# Designing a minibinder for a YfiR family protein

The target is a YfiR family protein from Betaproteobacteria.

Target sequence: MLALLVLPANAEGDRASAESVKAGFVYNFTKFSTWPAPGGGADPLRICTLGRGALNGQLARLQGRTVGEREIEIQVWPPSDDWAKCHVLFVSREDGERAESILRQLAGKPVLTIGDVPDFSRRGGMIELIELENKLRFNISLVTVQRSGLRMSSQLLKLATRVWQ

Starting binder sequence: MSFEELLKDPPLFKLARPFFYDIMMEFYKEHNFNVSEEEIRRRAEFVFRKIFGDIDSEESYEVFEMLAEEALRRFKEYKKKAQQ

The predicted pose of the binder on its target:
Amino acid sequence: MLALLVLPANAEGDRASAESVKAGFVYNFTKFSTWPAPGGGADPLRICTLGRGALNGQLARLQGRTVGEREIEIQVWPPSDDWAKCHVLFVSREDGERAESILRQLAGKPVLTIGDVPDFSRRGGMIELIELENKLRFNISLVTVQRSGLRMSSQLLKLATRVWQ
Amino acid sequence: MSFEELLKDPPLFKLARPFFYDIMMEFYKEHNFNVSEEEIRRRAEFVFRKIFGDIDSEESYEVFEMLAEEALRRFKEYKKKAQQ
């Protein structure tokens, strides 16, 4: 029997591919968001990640890319004292048991919180990544965004599967 | 709105296209632009399915071909710039 050596497309490679799609969504979410910053200029856009796994590696590839005039700076596993200094904080499902504590610490602060933790957007997170019928989708908590002082483009809201007000 | 509804609404689809192209560009950079056109098409199909869904209708096939052709054109353009 000629066993199909089409292993599921390199199981590692397929997982990296799926995580690269998530990283692309994170990158694009920053294009639709505006932070309340004096000076608003060339300061780096700091994207911080928590958790372990392939997504951290894919997010790290965004280092040095730009959003407007801001260069992206990636920080993996920042100390908790530094979380509020992030413009974006990604919380992985592997850290789901810590999600509410993290989100409580960041409540009302202009940090774009994104996570693939179950029910992330109903637990105080802003953007929840979900898979729906093998497609990547996202939910948004608009009330959380509004309380933070972030501004989010209505165009991104139109792309969301659900928006909670 | 789901991304599937975007395929049937050209203004909203225009908002979603950058997601596809940005992800493809990261794929090129990850491999230092050393990928074949066949590899590009396979990755484009994977990314398309993740964003938009299955390619199972004439409409979805036409949209996929349009996006894949543009992704390939961008690959050739940026590979040339990366070698300078």
């Amino acid at each position: 029997m000629l066993a199909l050596l089409v292993l599921p497309a390199n199981a590692e490679g397929d997982r990296a591919s799926a995580e690269s799609v998530k990283a692309g969504f994170v990158y694009n979410f920053t294009k639709f968001s505006t932070w309340p910053a004096p000076g608003g200029g060339a300061d780096p856009l700091r994207i911080c990640t928590l958790g372990r796994g392939a997504l951290n590696g894919q997010l790290a590839r965004l280092q040095g890319r730009t959003v407007g005039e801001r260069e992206i700076e990636i920080q993996v596993w920042p100390p908790s004292d530094d979380w509020a200094k992030c413009h974006v904080l990604f919380v992985s499902r592997e850290d789901g048991e810590r999600a509410e504590s993290i989100l409580r610490q960041l409540a009302g602060k202009p940090v774009l919180t994104i996570g693939d933790v179950p029910d992330f957007s109903r637990r105080g997170g802003m953007i929840e990544l979900i898979e729906l019928e093998n497609k990547l989708r996202f939910n948004i908590s608009l009330v959380t965004v509004q309380r933070s002082g972030l501004r989010m483009s209505s165009q991104l809201l139109k792309l969301a599967t659900r928006v909670w007000q | 709105m789901s991304f599937e509804e975007l395929l049937k609404d050209p203004p909203l689809f225009k908002l979603a296209r950058p997601f596809f192209y940005d992800i493809m560009m990261e794929f090129y950079k990850e491999h230092n632009f050393n990928v074949s056109e066949e590899e590009i098409r396979r990755r484009a199909e994977f990314v398309f399915r993740k964003i938009f869904g299955d390619i199972d209708s004439e409409e979805s096939y036409e949209v996929f071909e349009m996006l894949a052709e543009e992704a390939l054109r961008r690959f050739k353009e940026y590979k040339k710039k990366a070698q300078q």

All structures and effects on binding described here are computed, and none has been tested by experiment.

## Round 1: Ile23Phe and Glu26Asp

In the starting design, our first incumbent, Ile23 on the binder's second helix rests against the target's Val21, Gly24 and Phe25, while binder Glu26 forms a salt bridge with target Arg65. Enlarging one and shortening the other is predicted to be strongly deleterious. No reliable binding pose emerges. A ring may not fit so close to the target helix, though the shorter acid could also contribute.

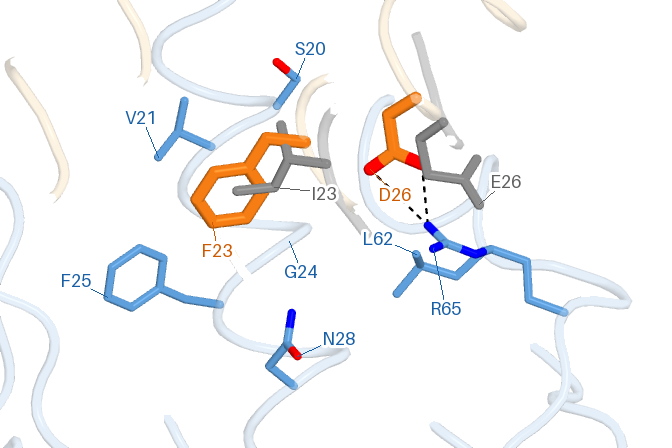
Ile23Phe and Glu26Asp near target Val21, Gly24, Phe25 and Arg65, with old side chains gray, new ones orange and target residues blue. Here and below, any dashes link polar atoms that lie close in one sampled model; the text goes by what most predictions agree on, which may be fewer bonds.

## Round 2: Phe19Tyr and Glu30Ala

Binder Phe19 lies against the target's Phe25, Asn28, Phe32 and Leu159, and binder Glu30 leans on target Arg61. Together the changes are predicted to destabilize the complex greatly, so the incumbent stays. Tyr19 loses Phe32, and Ala30 only grazes Arg61. The added hydroxyl probably suits this largely nonpolar site poorly.

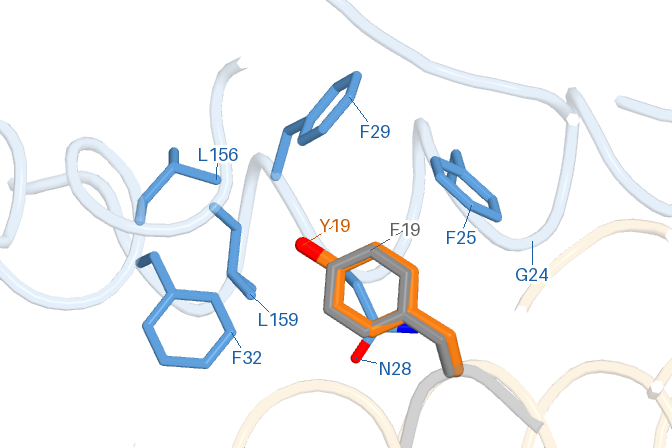
Phe19Tyr beside target Phe25, Asn28, Phe32 and Leu159.

## Round 3: Asp22Lys and Arg43Leu

Binder Asp22 touches target Tyr27, hydrogen-bonds to Asn28 and pairs with Lys31. On the binder's third helix, Arg43 hydrogen-bonds to target Ser17. These changes are predicted to be highly deleterious and are discarded. The model cannot place the binder with confidence. Lysine would likely repel Lys31, and leucine's side chain cannot hydrogen-bond.

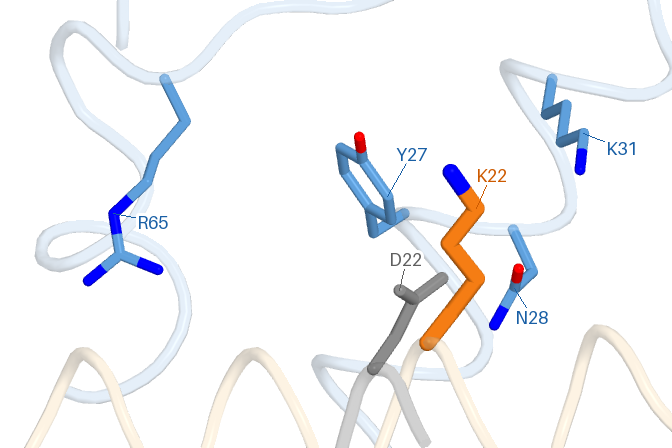
Asp22Lys with target Tyr27, Asn28, Lys31 and Arg65.

## Round 4: Glu4Leu and Leu15Tyr

Glu4, on the binder's first helix, forms a salt bridge with target Lys135, and binder Leu15 contacts target Gln155 and Leu159. A large destabilization is predicted, leaving the incumbent in place. Leu4 makes no lasting contact, and Tyr15 meets Gln155 and Lys158 but not Leu159. The binder's Phe3 and Leu6 also lose packing. The cost may come from the broken salt bridge, the lost nonpolar contacts, or both.

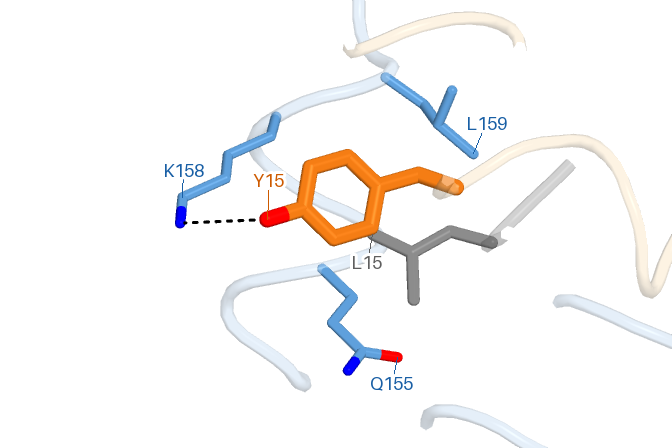
Leu15Tyr near target Gln155, Lys158 and Leu159.

## Round 5: Phe19Asn and Phe52Trp

Binder Phe19 covers the patch around target Phe25 and Phe32, whereas binder Phe52 merely brushes target Lys135 and Arg137. The pair is predicted to be severely deleterious and is dropped. No dependable pose is found, plausibly because a small polar amide cannot replace a ring on that patch.

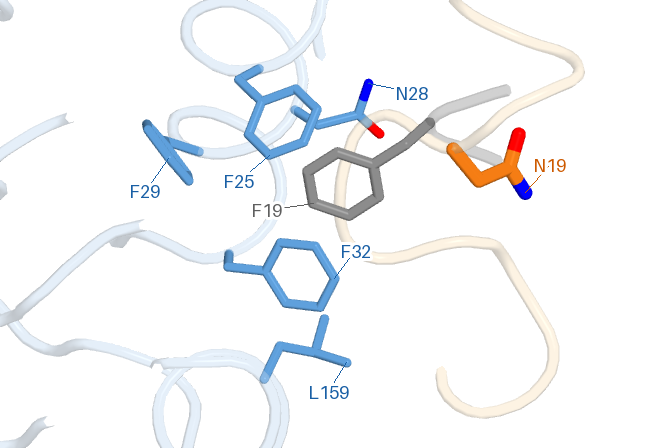
Phe19Asn, laid onto the incumbent's pose, with target Phe25, Asn28, Phe32 and Leu159.

## Round 6: Glu26Lys and Phe52Tyr

The first change reverses the charge of binder Glu26, the partner of target Arg65. The second adds a hydroxyl to binder Phe52, at the edge of the interface. They are predicted to destabilize the complex strongly, and neither is kept. Lys26 hydrogen-bonds to target Ser20 and Gln58 and touches Leu62, while Tyr52 hardly reaches Lys135. A positive charge is probably unwelcome near the target's Arg61 and Arg65.

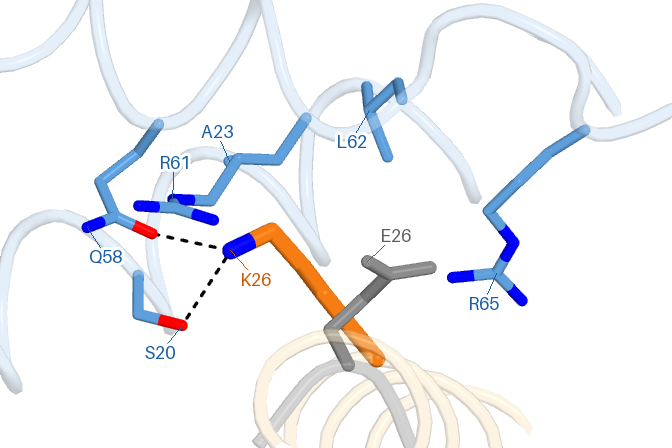
Glu26Lys among target Ser20, Gln58, Arg61, Leu62 and Arg65.

## Round 7: Phe19Ile and Ile51Trp

Binder Phe19 and Ile51 both touch target Phe25, and the backbone of Ile51 hydrogen-bonds to target Arg137. The result is predicted to be deleterious, though less so than the earlier variants, and the incumbent stands. Trp51 preserves that position's contacts, but Ile19 gives up target Phe32 and Leu159. This suggests that position 19 needs a ring's breadth as well as nonpolar character.

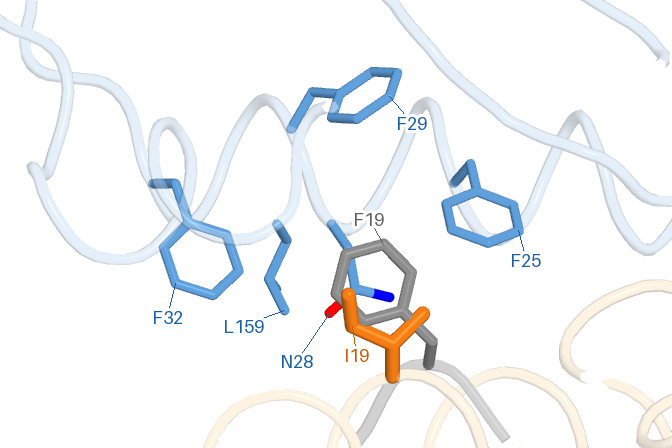
Phe19Ile facing target Phe25, Asn28, Phe32 and Leu159.

## Round 8: Phe19Met and Glu26Arg

These changes replace the binder ring that reaches target Phe32 and Leu159 and the binder acid that pairs with target Arg65. They are predicted to be very deleterious and are set aside. Met19 retains only Phe25 and Asn28. Arg26 hydrogen-bonds to target Ser20 but sits near the like charge of Arg65, so both reduced packing and repulsion may matter.

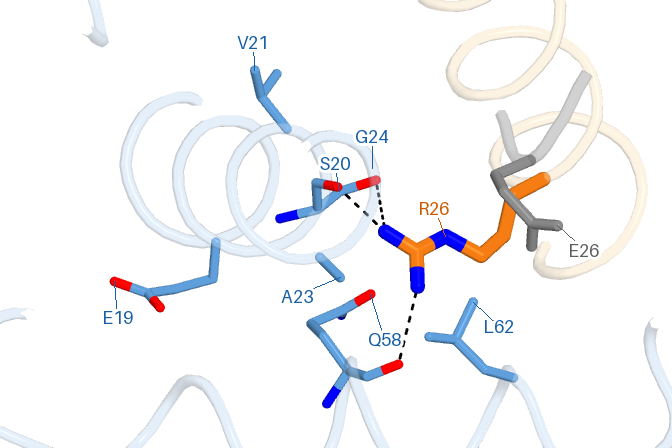
Glu26Arg near target Ser20, Ala23, Gln58 and Leu62.

## Round 9: Phe19Asn and Glu30Asp

Asparagine again replaces binder Phe19 on the target's aromatic patch, now alongside a shortening of binder Glu30, which rests on target Arg61. The complex is predicted to be greatly destabilized, so the starting design remains the incumbent. Asp30 gains a salt bridge with Arg61, but Asn19 touches only target Gly24. The new ion pair apparently cannot make up for the uncovered patch.

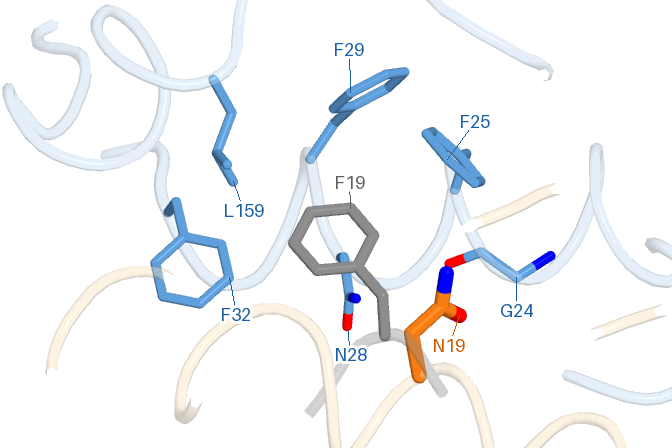
Phe19Asn with target Gly24, Phe25, Phe32 and Leu159.

## Round 10: Phe27Ile and Glu30Ser

Binder Phe27 has no persistent contact with the target, and binder Glu30 lies against target Arg61. This pair is predicted to be beneficial, and the variant becomes the incumbent. Ile27 makes no stable contact either, and Ser30 only skims Arg61, so their own contacts do not explain the gain. Smaller side chains may let the helices settle differently: binder Ile23 now reaches target Ser20 and binder Val47 reaches target Val21, although binder Arg43 loses its hydrogen bond to target Ser17.

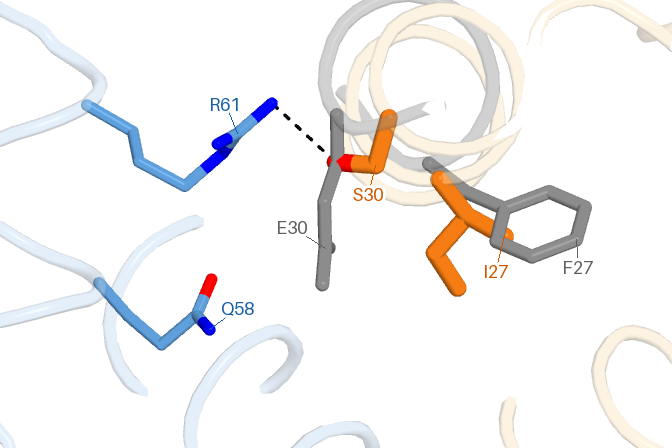
Glu30Ser and Phe27Ile, with target Gln58 and Arg61.

## Round 11: Asp22Ile and Arg49Trp

In the new incumbent, binder Asp22 hydrogen-bonds to target Asn28 and forms salt bridges with Lys31 and Arg65. Binder Arg49 scarcely touches target Asn134 and Lys135. The changes are predicted to be strongly deleterious and are not retained. The binder shifts, with Ile22 against target Tyr27, Asn28 and Lys31, and Trp49 against Asn134. Packing seems a poor substitute for the aspartate's polar bonds.

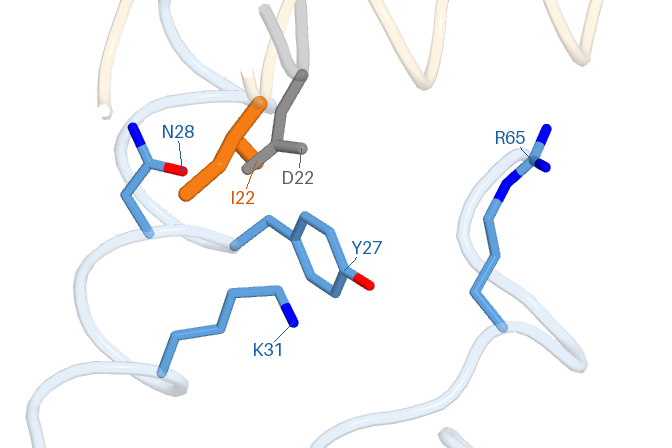
Asp22Ile beside target Tyr27, Asn28, Lys31 and Arg65.

## Round 12: Ile23Tyr and Ile51Val

Binder Ile23 sits against target Ser20, Val21, Gly24 and Phe25, and binder Ile51 also contacts Phe25. The variant is predicted to destabilize the complex severely, and the incumbent holds. As in round 1, a ring at position 23 comes with no credible pose. Crowding is the likely cause, though Val51 may contribute.

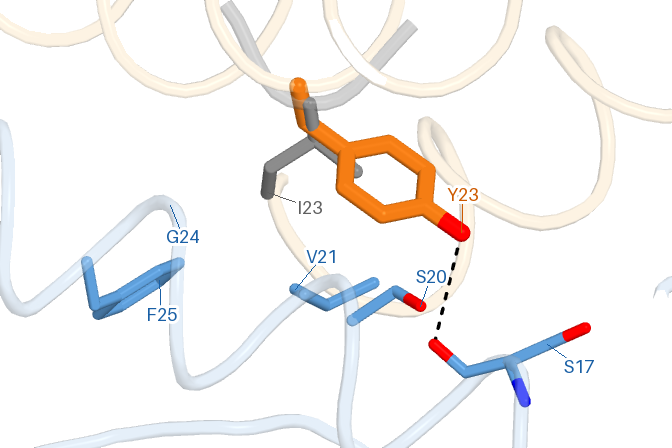
Ile23Tyr near target Ser20, Val21, Gly24 and Phe25.

## Round 13: Glu39Lys and Phe46Ile

On the binder's third helix, Glu39 grazes target Asn10, and Phe46 covers target Ser17 and Ala18. A strongly deleterious effect is predicted, so neither change survives. Lys39 finds no regular partner, and Ile46 only brushes target Gly13, Asp14 and Ser17. A flat ring probably covers these small residues better than a branched chain does.

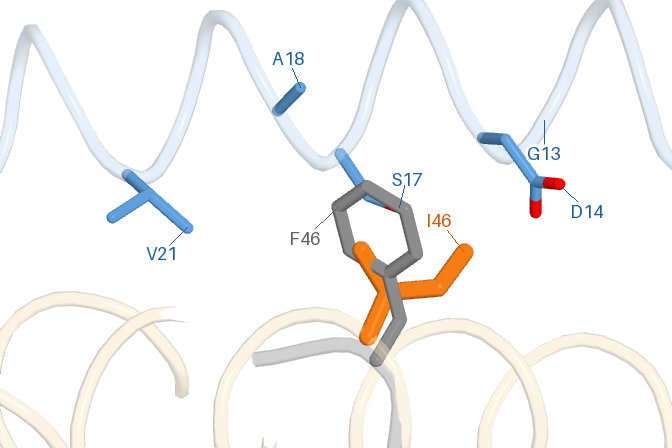
Phe46Ile opposite target Gly13, Asp14, Ser17 and Ala18.

## Round 14: Glu26Leu and Glu39Val

Both changes remove binder acids: Glu26, paired with target Arg65, and Glu39, barely in reach of target Asn10. They are predicted to stabilize the complex and join the incumbent. Leu26 nestles against target Ala23, Arg61 and Leu62, while Val39 makes no lasting contact. Binder Lys29 now hydrogen-bonds to the backbone of target Arg61 and no longer sits near the like charge of Arg65. Position 26 appears to prefer nonpolar packing to any charge tried, although the leucine is not tested alone.

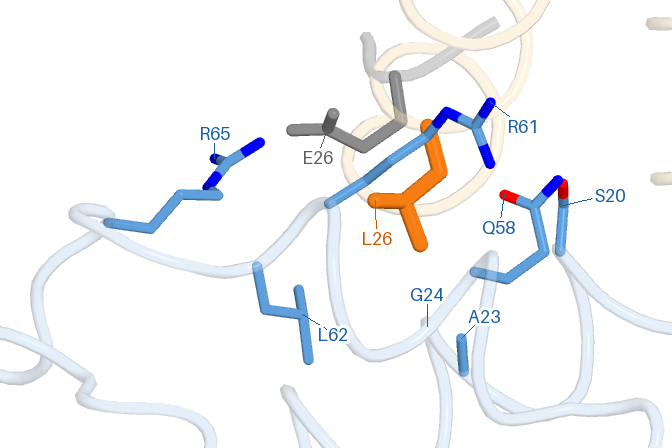
Glu26Leu among target Ala23, Arg61, Leu62 and Arg65.

## Round 15: Leu15Phe and Ile23Ala

Binder Leu15 now touches target Phe32 and Gln155, and binder Ile23 spans target Ser20, Val21, Gly24 and Phe25. Enlarging the first and trimming the second is predicted to be beneficial, giving a new incumbent. Phe15 contacts target Phe32, Ser153, Gln155, Leu156 and Leu159, while binder Ala23 keeps only Val21. Binder Leu12 and Ala16 also gain target Leu159, though binder Phe3 loses its contacts. The ring probably fills a nonpolar hollow that the more polar tyrosine suits less well, and alanine may allow a closer approach.

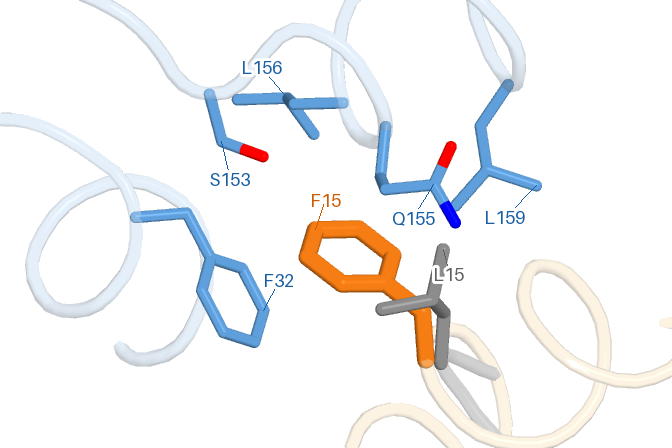
Leu15Phe with target Phe32, Ser153, Gln155, Leu156 and Leu159.

## Round 16: Phe19Tyr and Phe46Leu

Binder Phe19 now contacts target Phe25, Asn28, Phe29, Phe32 and Leu159, and binder Phe46 lies over target Asp14, Ser17 and Ala18. The changes are predicted to destabilize the complex greatly and are rejected. Tyr19 loses Phe29 and Phe32, and Leu46 loses Ala18. Both losses echo earlier rounds and suggest that phenylalanine fits each site better.

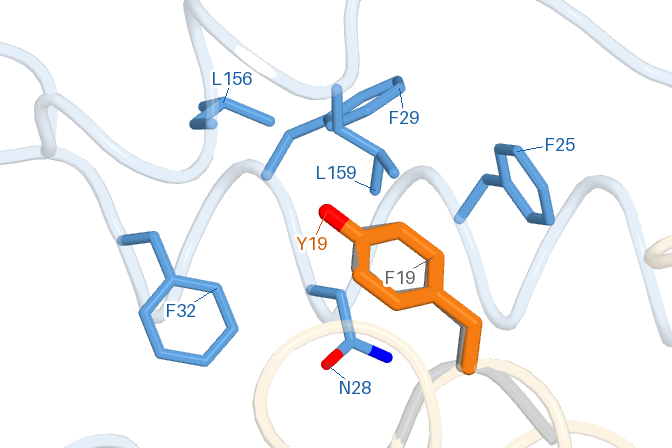
Phe19Tyr facing target Phe25, Phe29, Phe32 and Leu159.

## The resulting design

The best design is the incumbent from round 15, carrying Leu15Phe, Ile23Ala, Glu26Leu, Phe27Ile, Glu30Ser and Glu39Val. Its interface is modeled with confidence, and it is predicted to form a far more stable complex than the starting design.

Final binder sequence: MSFEELLKDPPLFKFARPFFYDAMMLIYKSHNFNVSEEVIRRRAEFVFRKIFGDIDSEESYEVFEMLAEEALRRFKEYKKKAQQ

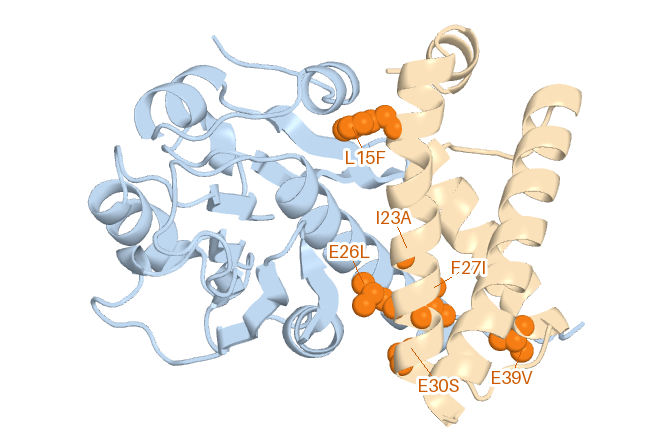
The whole final complex, with the target pale blue, the binder pale orange and side chains that differ from the start as orange spheres.

## What this target wants from a binder

Every change comes paired with another, so preferences at single positions are inferences. The predictions favor phenylalanine at binder positions 15 and 19, covering the nonpolar surface around target Phe25, Phe32 and Leu159. Further along that helix, they favor aspartate at 22 for target Asn28 and Lys31, a small residue at 23, and leucine at 26 against target Ala23 and Leu62. Binder Ile27 and Ser30 are favored as a pair and end up against target Ser17 and Ser20, and Arg61, respectively.

On the binder's third helix, the favored design keeps Phe46 over target Ser17 and Ala18, and Ile51 against target Val21 and Phe25. Binder Arg43 and Lys50 supply salt bridges to target Asp14 and Glu131, and the backbone at 50 and 51 hydrogen-bonds to the target strand carrying Leu136 and Arg137.

The predictions disfavor tyrosine at binder position 15, every replacement tried for Phe19 or Phe46, rings at 23, loss of the acid at 22, and positive charge at 22 or 26.